# Minibinder design against a Paenibacillus polyketide cyclase

The target was a polyketide cyclase from Paenibacillus.

Target sequence: MTTIQNSIWIQADRNTVFDRTNDIAGWTDLFTEYKETRVLEQGESYIRFELTTFPEPNRPSRSWTSERWLDRPNFRITARRLAPLLPFKHMNLEWLYEEQGEGTYMTWIQEFEVDPVSGLTAEQVEAHLNRTTKEQMEAVKLNIEKLRIRS

Starting binder sequence: MSERQRAVLEELERRAKSPEELDAFNASLEFYADNEPLIEAVARFLEALGDREIDEEEFFRFLREFNRRNQ

Predicted starting complex, target first:
Amino acid sequence: MTTIQNSIWIQADRNTVFDRTNDIAGWTDLFTEYKETRVLEQGESYIRFELTTFPEPNRPSRSWTSERWLDRPNFRITARRLAPLLPFKHMNLEWLYEEQGEGTYMTWIQEFEVDPVSGLTAEQVEAHLNRTTKEQMEAVKLNIEKLRIRS
Amino acid sequence: MSERQRAVLEELERRAKSPEELDAFNASLEFYADNEPLIEAVARFLEALGDREIDEEEFFRFLREFNRRNQ
Repeated sequence: MTTIQNSIWIQADRNTVFDRTNDIAGWTDLFTEYKETRVLEQGESYIRFELTTFPEPNRPSRSWTSERWLDRPNFRITARRLAPLLPFKHMNLEWLYEEQGEGTYMTWIQEFEVDPVSGLTAEQVEAHLNRTTKEQMEAVKLNIEKLRIRS
Repeated sequence: MSERQRAVLEELERRAKSPEELDAFNASLEFYADNEPLIEAVARFLEALGDREIDEEEFFRFLREFNRRNQ
């Protein structure tokens, strides 16, 4: 079992950051890695959805289903990856949003176990996820702040 | 190198028996991006198969062995 944590400060109010980062249909513009999203089920505090990544010259495109529970009063998300789970036995996420100065301190926590059938080590997956998570958090920050400035 | 890697990934896609099998192969390969030794090893694995179908268990065993030797 491995847990990683990454945080970033975004110059936007917490309600805006929360709403933008939980608008699944908007993830194709908010993140740089997602080619397509598809909402499968949506309630007031729950979303189940499918993600598809862009094919990269040196990385294959992948698709998987996830679900998340939204706790807006506490500015907290819990989520988990559904099928296909490979290379994981499980992948659970928690997102936290705290007011900090004139902006929002957003924290992404990922807790996972690598399936040994994959041939990957926890260290390989951890290093990859930390790198890609930081890249995507920077993209999210830029895209949210860009829209805030325009408005 | 990106052309070599792309060719290997495309060959895996062509040889996979189903979208589910391709996803299983790609689940591990995603995390080996820019690993030139692995890409060459996968190419050799595919070449050795000739026209045979990919045995999923054989492929994952090959990946585990590669990783063990390169730790």

All structures and binding changes described here were predicted by computation, not observed in experiments.

## Trial 1: N26Y

Asn26, in the binder's second helix, rested against target Pro60. What was modeled here was N26Y, and it appeared to enhance binding, so the variant became the parent sequence.

Tyr26 kept the proline contact and also reached target Arg62. An aromatic ring can lie against both a proline ring and an arginine side chain, which may explain the gain. Elsewhere, binder Glu30 and Asn35 formed hydrogen bonds to the target, while binder Gln5 lost its hold on target Asn58.

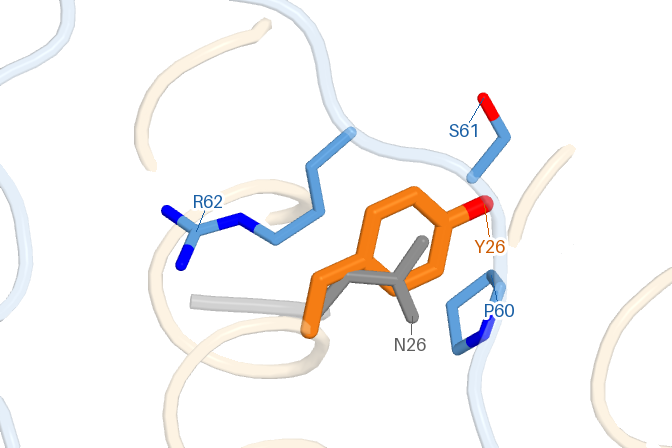
N26Y is shown near target Pro60, Ser61 and Arg62, with the old side chain gray, the new one orange and target residues blue. Dashes in these pictures mark polar contacts in a single prediction; the discussion ignores those that don't recur across predictions.

## Trial 2: Y26H and E30I

Binder Tyr26 lay against target Pro60 and Arg62, while binder Glu30 formed a salt bridge with that arginine and backbone hydrogen bonds with target Arg59 and His128. Engineered into the parent sequence, Y26H and E30I greatly loosened predicted binding, and were dropped.

The variant could not be placed reliably on the target. Shrinking the ring and removing the charge may together have left too little hold on target Arg62, but neither replacement could be blamed individually.

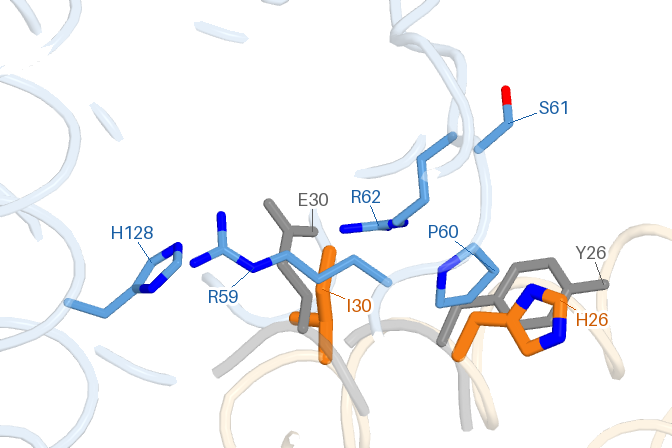
Y26H and E30I are shown with target Arg59, Pro60, Ser61, Arg62 and His128.

## Trial 3: F31M

Phe31, in the binder's second helix, sat in a largely nonpolar patch formed by target Pro87, Leu120, Val125, His128 and Leu129. On the matter of F31M, predicted binding suffered severely, and phenylalanine stayed.

No dependable bound arrangement emerged. Methionine is hydrophobic but more flexible than phenylalanine, and this parent sequence may have relied on the rigid ring to settle into place.

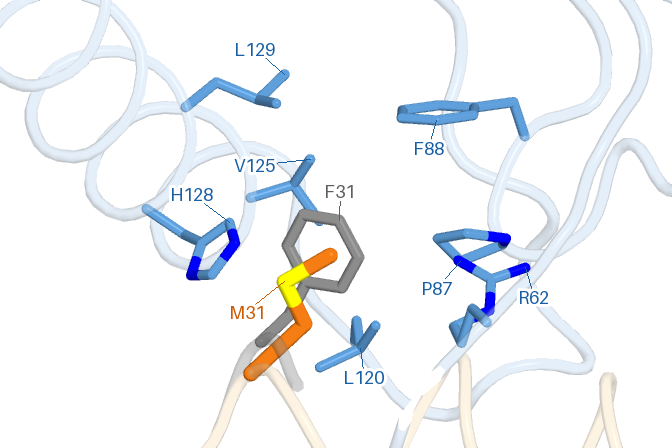
F31M is shown with target Arg62, Pro87, Phe88, Leu120, Val125, His128 and Leu129.

## Trial 4: Q5F and S28V

Gln5, in the binder's first helix, had no consistent target contact, and Ser28, in its second, hydrogen-bonded to the backbone of target Ser118. Modeling Q5F with S28V suggested enhanced binding, and both were carried forward.

Phe5 leaned on target Asn58, and Val28 nestled against target Leu86 and Ser118. The added nonpolar surface plausibly outweighed the lost polar contacts, which included the salt bridge from binder Glu30 to target Arg62. The share due to each replacement was unclear.

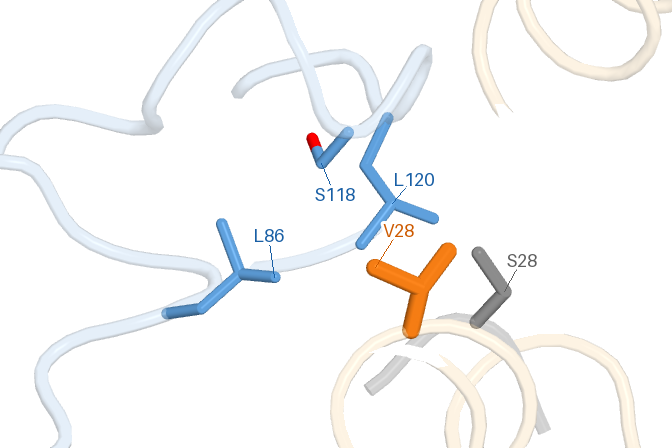
S28V is shown with target Leu86, Ser118 and Leu120.

## Trial 5: R6Q and Y32I

Arg6, in the binder's first helix, made no lasting target contact, while Tyr32, in its second, lay against target Leu120. Introduced together, R6Q and Y32I tightened predicted binding and joined the parent sequence.

Gln6 hydrogen-bonded to the backbone of target Pro57, whereas Ile32 only grazed target Leu120 and Gln124. Binder Asp34 gained a salt bridge with target Arg131, binder Phe31 reached target Leu129, and binder Asp23 lost its bridge to target Arg62. The benefit may have come from the new hydrogen bond, a slight reseating of the helix, or both.

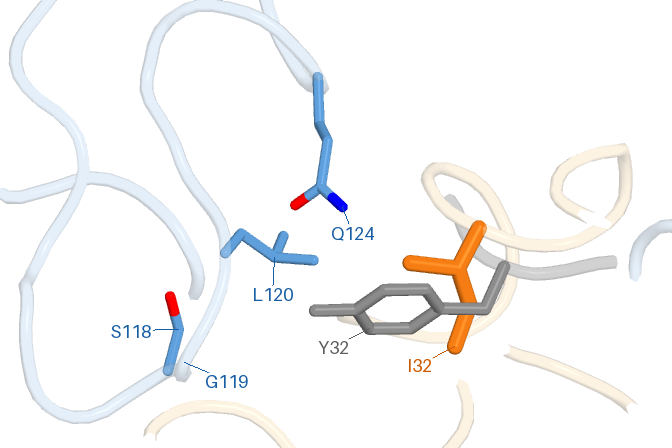
Y32I is shown with target Ser118, Gly119, Leu120 and Gln124.

## Trial 6: F31M

Binder Phe31 still occupied the patch made by target Pro87, Leu120, Val125, His128 and Leu129. With F31M in this parent sequence, predicted binding was essentially unaffected, and the replacement was not adopted.

Met31 filled much the same site, trading target Leu129 for Phe88, and binder Asp23 regained its salt bridge with target Arg62. The contrast with trial 3 suggested that the intervening replacements had steadied the interface enough to accept a flexible side chain.

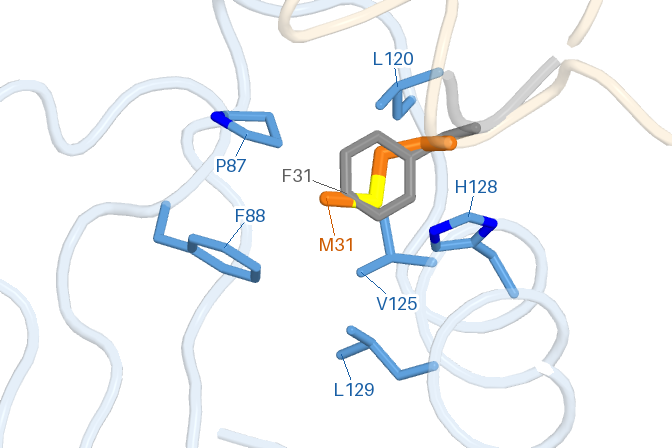
F31M is shown with target Pro87, Phe88, Leu120, Val125, His128 and Leu129.

## Trial 7: E30R and R64V

Binder Glu30 touched target Arg59 and hydrogen-bonded to target His128. Arg64, in the binder's fourth helix, hydrogen-bonded to the backbone of target Val117 and lay against target Gly119. The modeled pair, E30R and R64V, appeared to impair binding heavily and was discarded.

The binder's position became uncertain. Arg30 would bring positive charge close to target Arg59 and Arg62, and the valine side chain at position 64 could not donate a hydrogen bond. Either might have caused the loss.

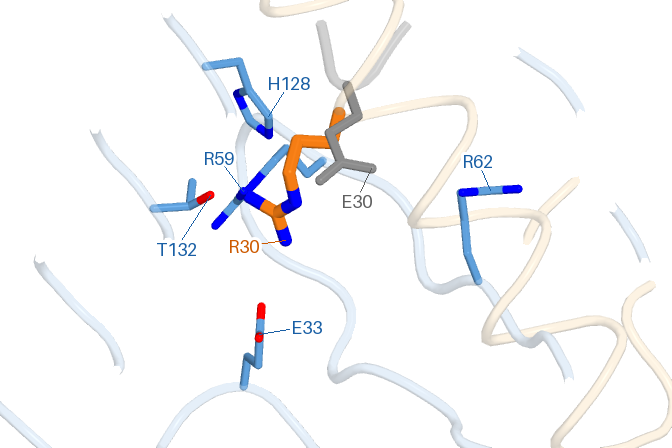
E30R, laid onto the earlier design's pose, is shown with target Glu33, Arg59, Arg62, His128 and Thr132.

## Trial 8: V28A and N67K

Binder Val28 contacted target Ser118 and Leu120. Asn67, in the binder's fourth helix, touched target Thr121 and hydrogen-bonded to target Gln124 and the Gly119 backbone. Built into the parent sequence, V28A and N67K sharply loosened predicted binding, and neither was kept.

No trustworthy complex was obtained. Alanine offers less nonpolar surface than valine, and lysine lacks asparagine's compact amide, so both replacements could have weakened the grip on the same stretch of target.

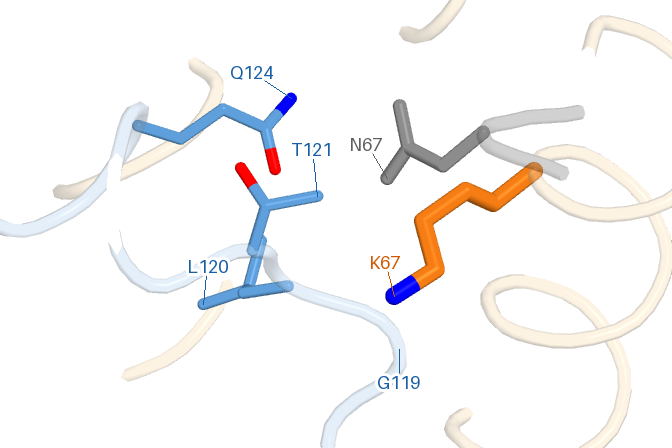
N67K is shown with target Gly119, Leu120, Thr121 and Gln124.

## Trial 9: E30Q and L38A

Binder Glu30 lay against target Arg59 and His128, hydrogen-bonding to the latter, while Leu38, in the binder's third helix, only brushed target Gln124. As for E30Q with L38A, predicted binding suffered badly, and the parent sequence stood.

Gln30 stayed by target Arg59 but exchanged His128 for a hydrogen bond to target Arg62, and Ala38 had no regular target contact. Binder Val28, Phe60 and Leu63 lost contacts with target Leu120, Leu86 and Gly119, respectively. Such scattered losses could mean that Leu38 had supported the binder's fold, although the lost charge at position 30 could also have mattered.

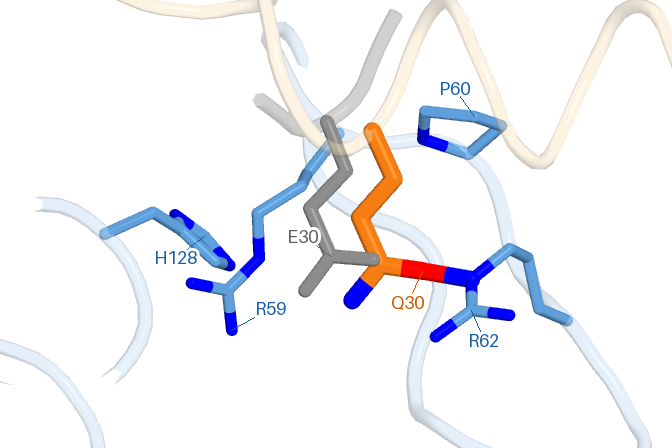
E30Q is shown with target Arg59, Pro60, Arg62 and His128.

## Trial 10: F5E

Binder Phe5 rested on target Asn58. When F5E was modeled, it appeared to leave binding about the same, and Phe5 was retained.

Glu5 touched the same asparagine, as did binder Met1. This position evidently did not need an aromatic ring, which hinted, without proving it, that Val28 had mattered more in trial 4.

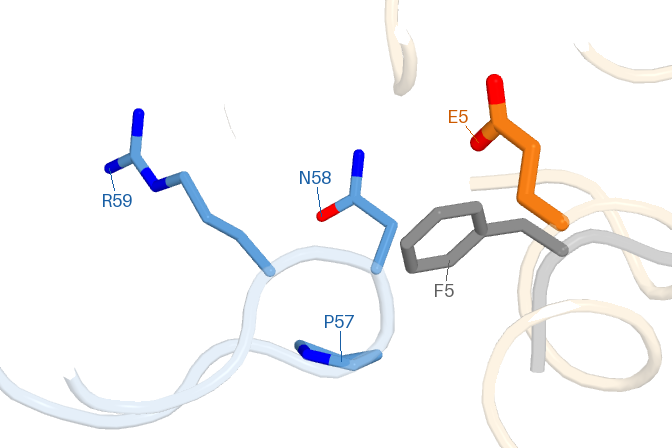
F5E is shown with target Pro57, Asn58 and Arg59.

## Trial 11: I32W and D34E

Binder Ile32 lightly touched target Leu120 and Gln124, and Asp34, in the loop after the binder's second helix, formed a salt bridge with target Arg131. Placed in the parent sequence, I32W and D34E greatly weakened predicted binding and were set aside.

Trp32 made only glancing contact with target Leu120, and Glu34 approached target Arg131 without the bridge. Binder Phe31, Leu63 and Asn67 also lost contacts. The bulky tryptophan may have disturbed the seating of the helices, though its effect was not separated from that of the longer acid.

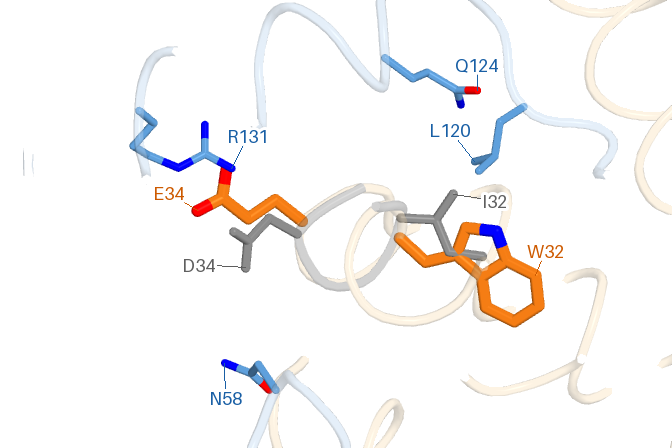
I32W and D34E are shown with target Asn58, Leu120, Gln124 and Arg131.

## Trial 12: N67Y

Binder Asn67 sat against target Thr121, hydrogen-bonding to target Gln124 and the Gly119 backbone. On the matter of N67Y, predicted binding suffered, so asparagine remained.

Tyr67 touched the same residues and still bonded to target Gln124, but the hydrogen bond to the Gly119 backbone disappeared. The short amide probably fitted that exposed backbone in a way that the ring's extra surface could not make up for.

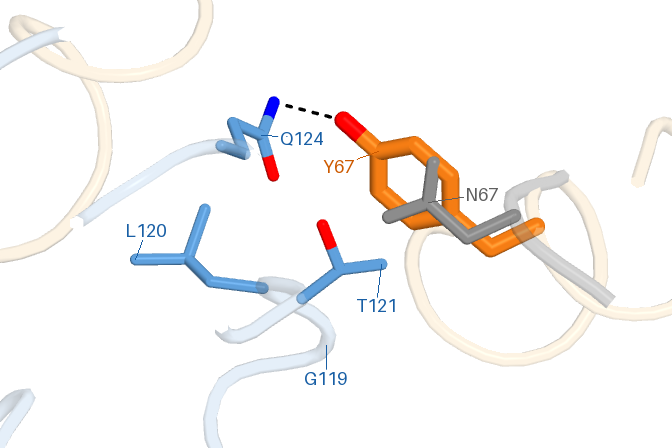
N67Y is shown with target Gly119, Leu120, Thr121 and Gln124.

## Trial 13: L63V

Leu63, in the binder's fourth helix, lay against target Gly119. The model indicated that L63V enhanced binding, and the variant became the parent sequence.

Val63 kept that contact. Its neighbor Arg64 added a hydrogen bond to the backbone of target Pro116, and binder Asp23 formed a salt bridge with target Arg62. The shorter side chain may have let the helix settle closer to the target, although its own contact did not explain the gain.

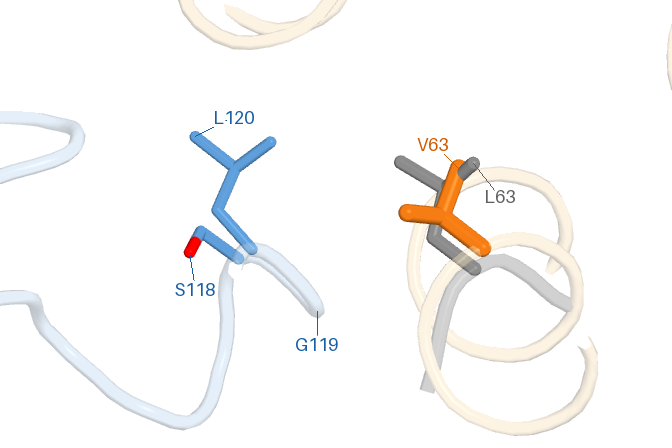
L63V is shown with target Ser118, Gly119 and Leu120.

## Trial 14: E30I and F31M

Binder Glu30 now formed a salt bridge with target Arg59 and a hydrogen bond with target His128. Beside it, binder Phe31 contacted target Pro87, Leu120, Val125, His128 and Leu129. Engineered into the parent sequence, E30I and F31M tightened predicted binding, and both were carried forward.

Ile30 lay along target Arg59, Pro60 and Arg62, while Met31 held the nonpolar patch except for target Leu129. Proline and the aliphatic stems of arginines can accommodate a hydrophobic partner, which may have compensated for the lost salt bridge. Both replacements had appeared in earlier variants that fared poorly, so their value apparently depended on the surrounding sequence.

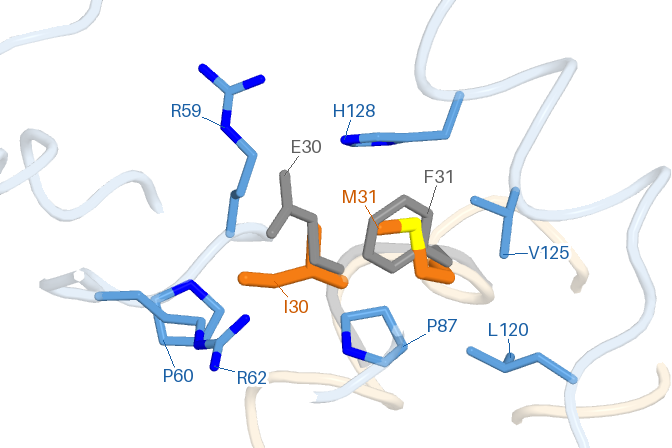
E30I and F31M are shown with target Arg59, Pro60, Arg62, Pro87, Leu120, Val125 and His128.

## Trial 15: R64M and Q71H

Binder Arg64 hydrogen-bonded to the backbone of target Pro116 and Val117 and touched target Gly119. Gln71, the binder's last residue, had no persistent target contact. With R64M and Q71H, predicted binding suffered greatly, and the pair was dropped.

The variant found no convincing position on the target. Methionine cannot reproduce arginine's hydrogen bonds to backbone carbonyls, making R64M the likelier cause. This agreed with trial 7, although Arg64 was not replaced alone in either case.

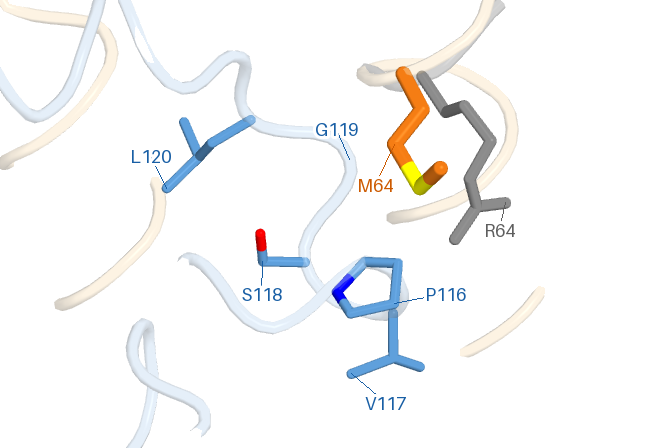
R64M, laid onto the earlier design's pose, is shown with target Pro116, Val117, Ser118, Gly119 and Leu120.

## Trial 16: M31F and D34E

Binder Met31 contacted target Pro87, Leu120, Val125 and His128, and binder Asp34 paired with target Arg131. What was modeled here was M31F with D34E, which appeared to leave binding largely unaffected. The parent sequence was kept.

Phe31 recovered target Leu129, Glu34 maintained the salt bridge, and binder Ile30 reached target His128. Unless the effects canceled, both replacements were tolerated. That pointed toward Ile30 as the source of the gain in trial 14 and Trp32 as the problem in trial 11, without isolating either.

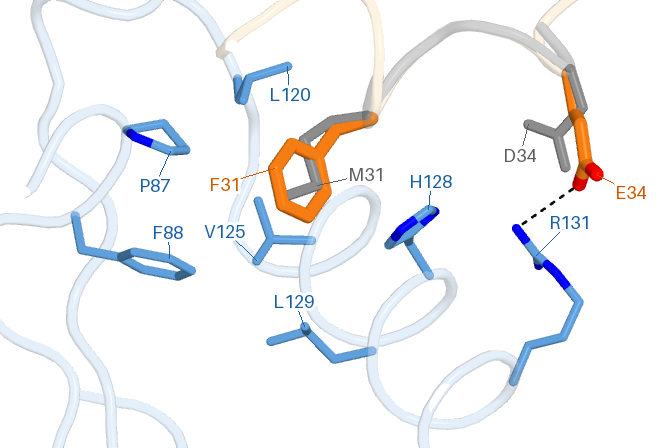
M31F and D34E are shown with target Pro87, Phe88, Leu120, Val125, His128, Leu129 and Arg131.

## Trial 17: Y26N

Binder Tyr26 lay against target Pro60 and Arg62. Introduced into the parent sequence, Y26N roughly preserved predicted binding, and was not adopted.

Asn26 touched only target Pro60, while binder Ile30 gained contact with target His128. The ring that helped in trial 1 seemed dispensable here, perhaps because Ile30 now covered target Pro60 and Arg62 as well.

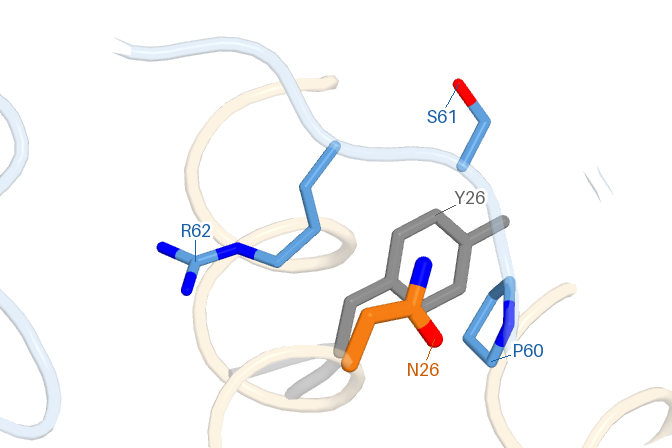
Y26N is shown with target Pro60, Ser61 and Arg62.

## The final design and what the target favored

The best design came from trial 14 and carried Q5F, R6Q, N26Y, S28V, E30I, F31M, Y32I and L63V. It was predicted to bind far better than the starting binder, with a confidently modeled interface.

Final binder sequence: MSERFQAVLEELERRAKSPEELDAFYAVLIMIADNEPLIEAVARFLEALGDREIDEEEFFRFVREFNRRNQ

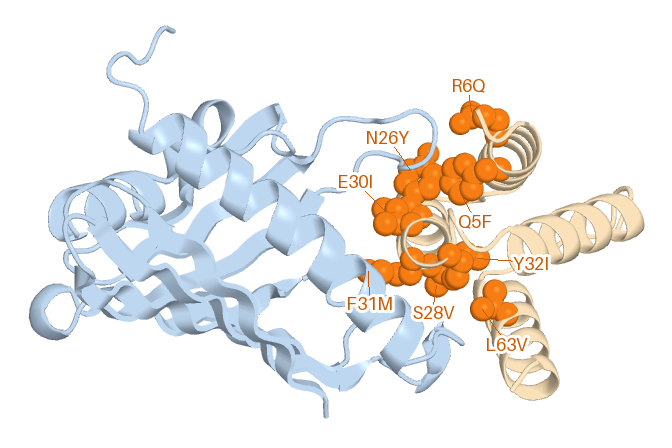
The final complex is shown with the target pale blue, the binder pale orange and the side chains that differ from the start as orange spheres.

The predictions favored a hydrophobic face on the binder's second helix: valine at position 28 against target Ser118 and Leu120, isoleucine at 30 along target Arg59, Pro60 and Arg62, and methionine or phenylalanine at 31 among target Pro87, Leu120, Val125 and His128. Phenylalanine was the more dependable across parent sequences. Acids flanked this face, with binder Asp23 meeting target Arg62 and either aspartate or glutamate at 34 meeting target Arg131.

On the fourth helix, the predictions favored hydrogen-bond donors facing the target backbone from Pro116 to Gly119, supplied by binder Arg64 and Asn67, with a compact valine at 63. Binder Gln6 made a similar bond to target Pro57. Position 5 was permissive, as was 26 in the final design.

The clearest replacements to avoid were tyrosine at 67 and methionine at 31 in an otherwise little-improved binder. Loss of Arg64, arginine or glutamine at 30, histidine at 26, tryptophan at 32, lysine at 67 and alanine at 28 or 38 also accompanied large predicted losses, but each was tested only alongside another replacement.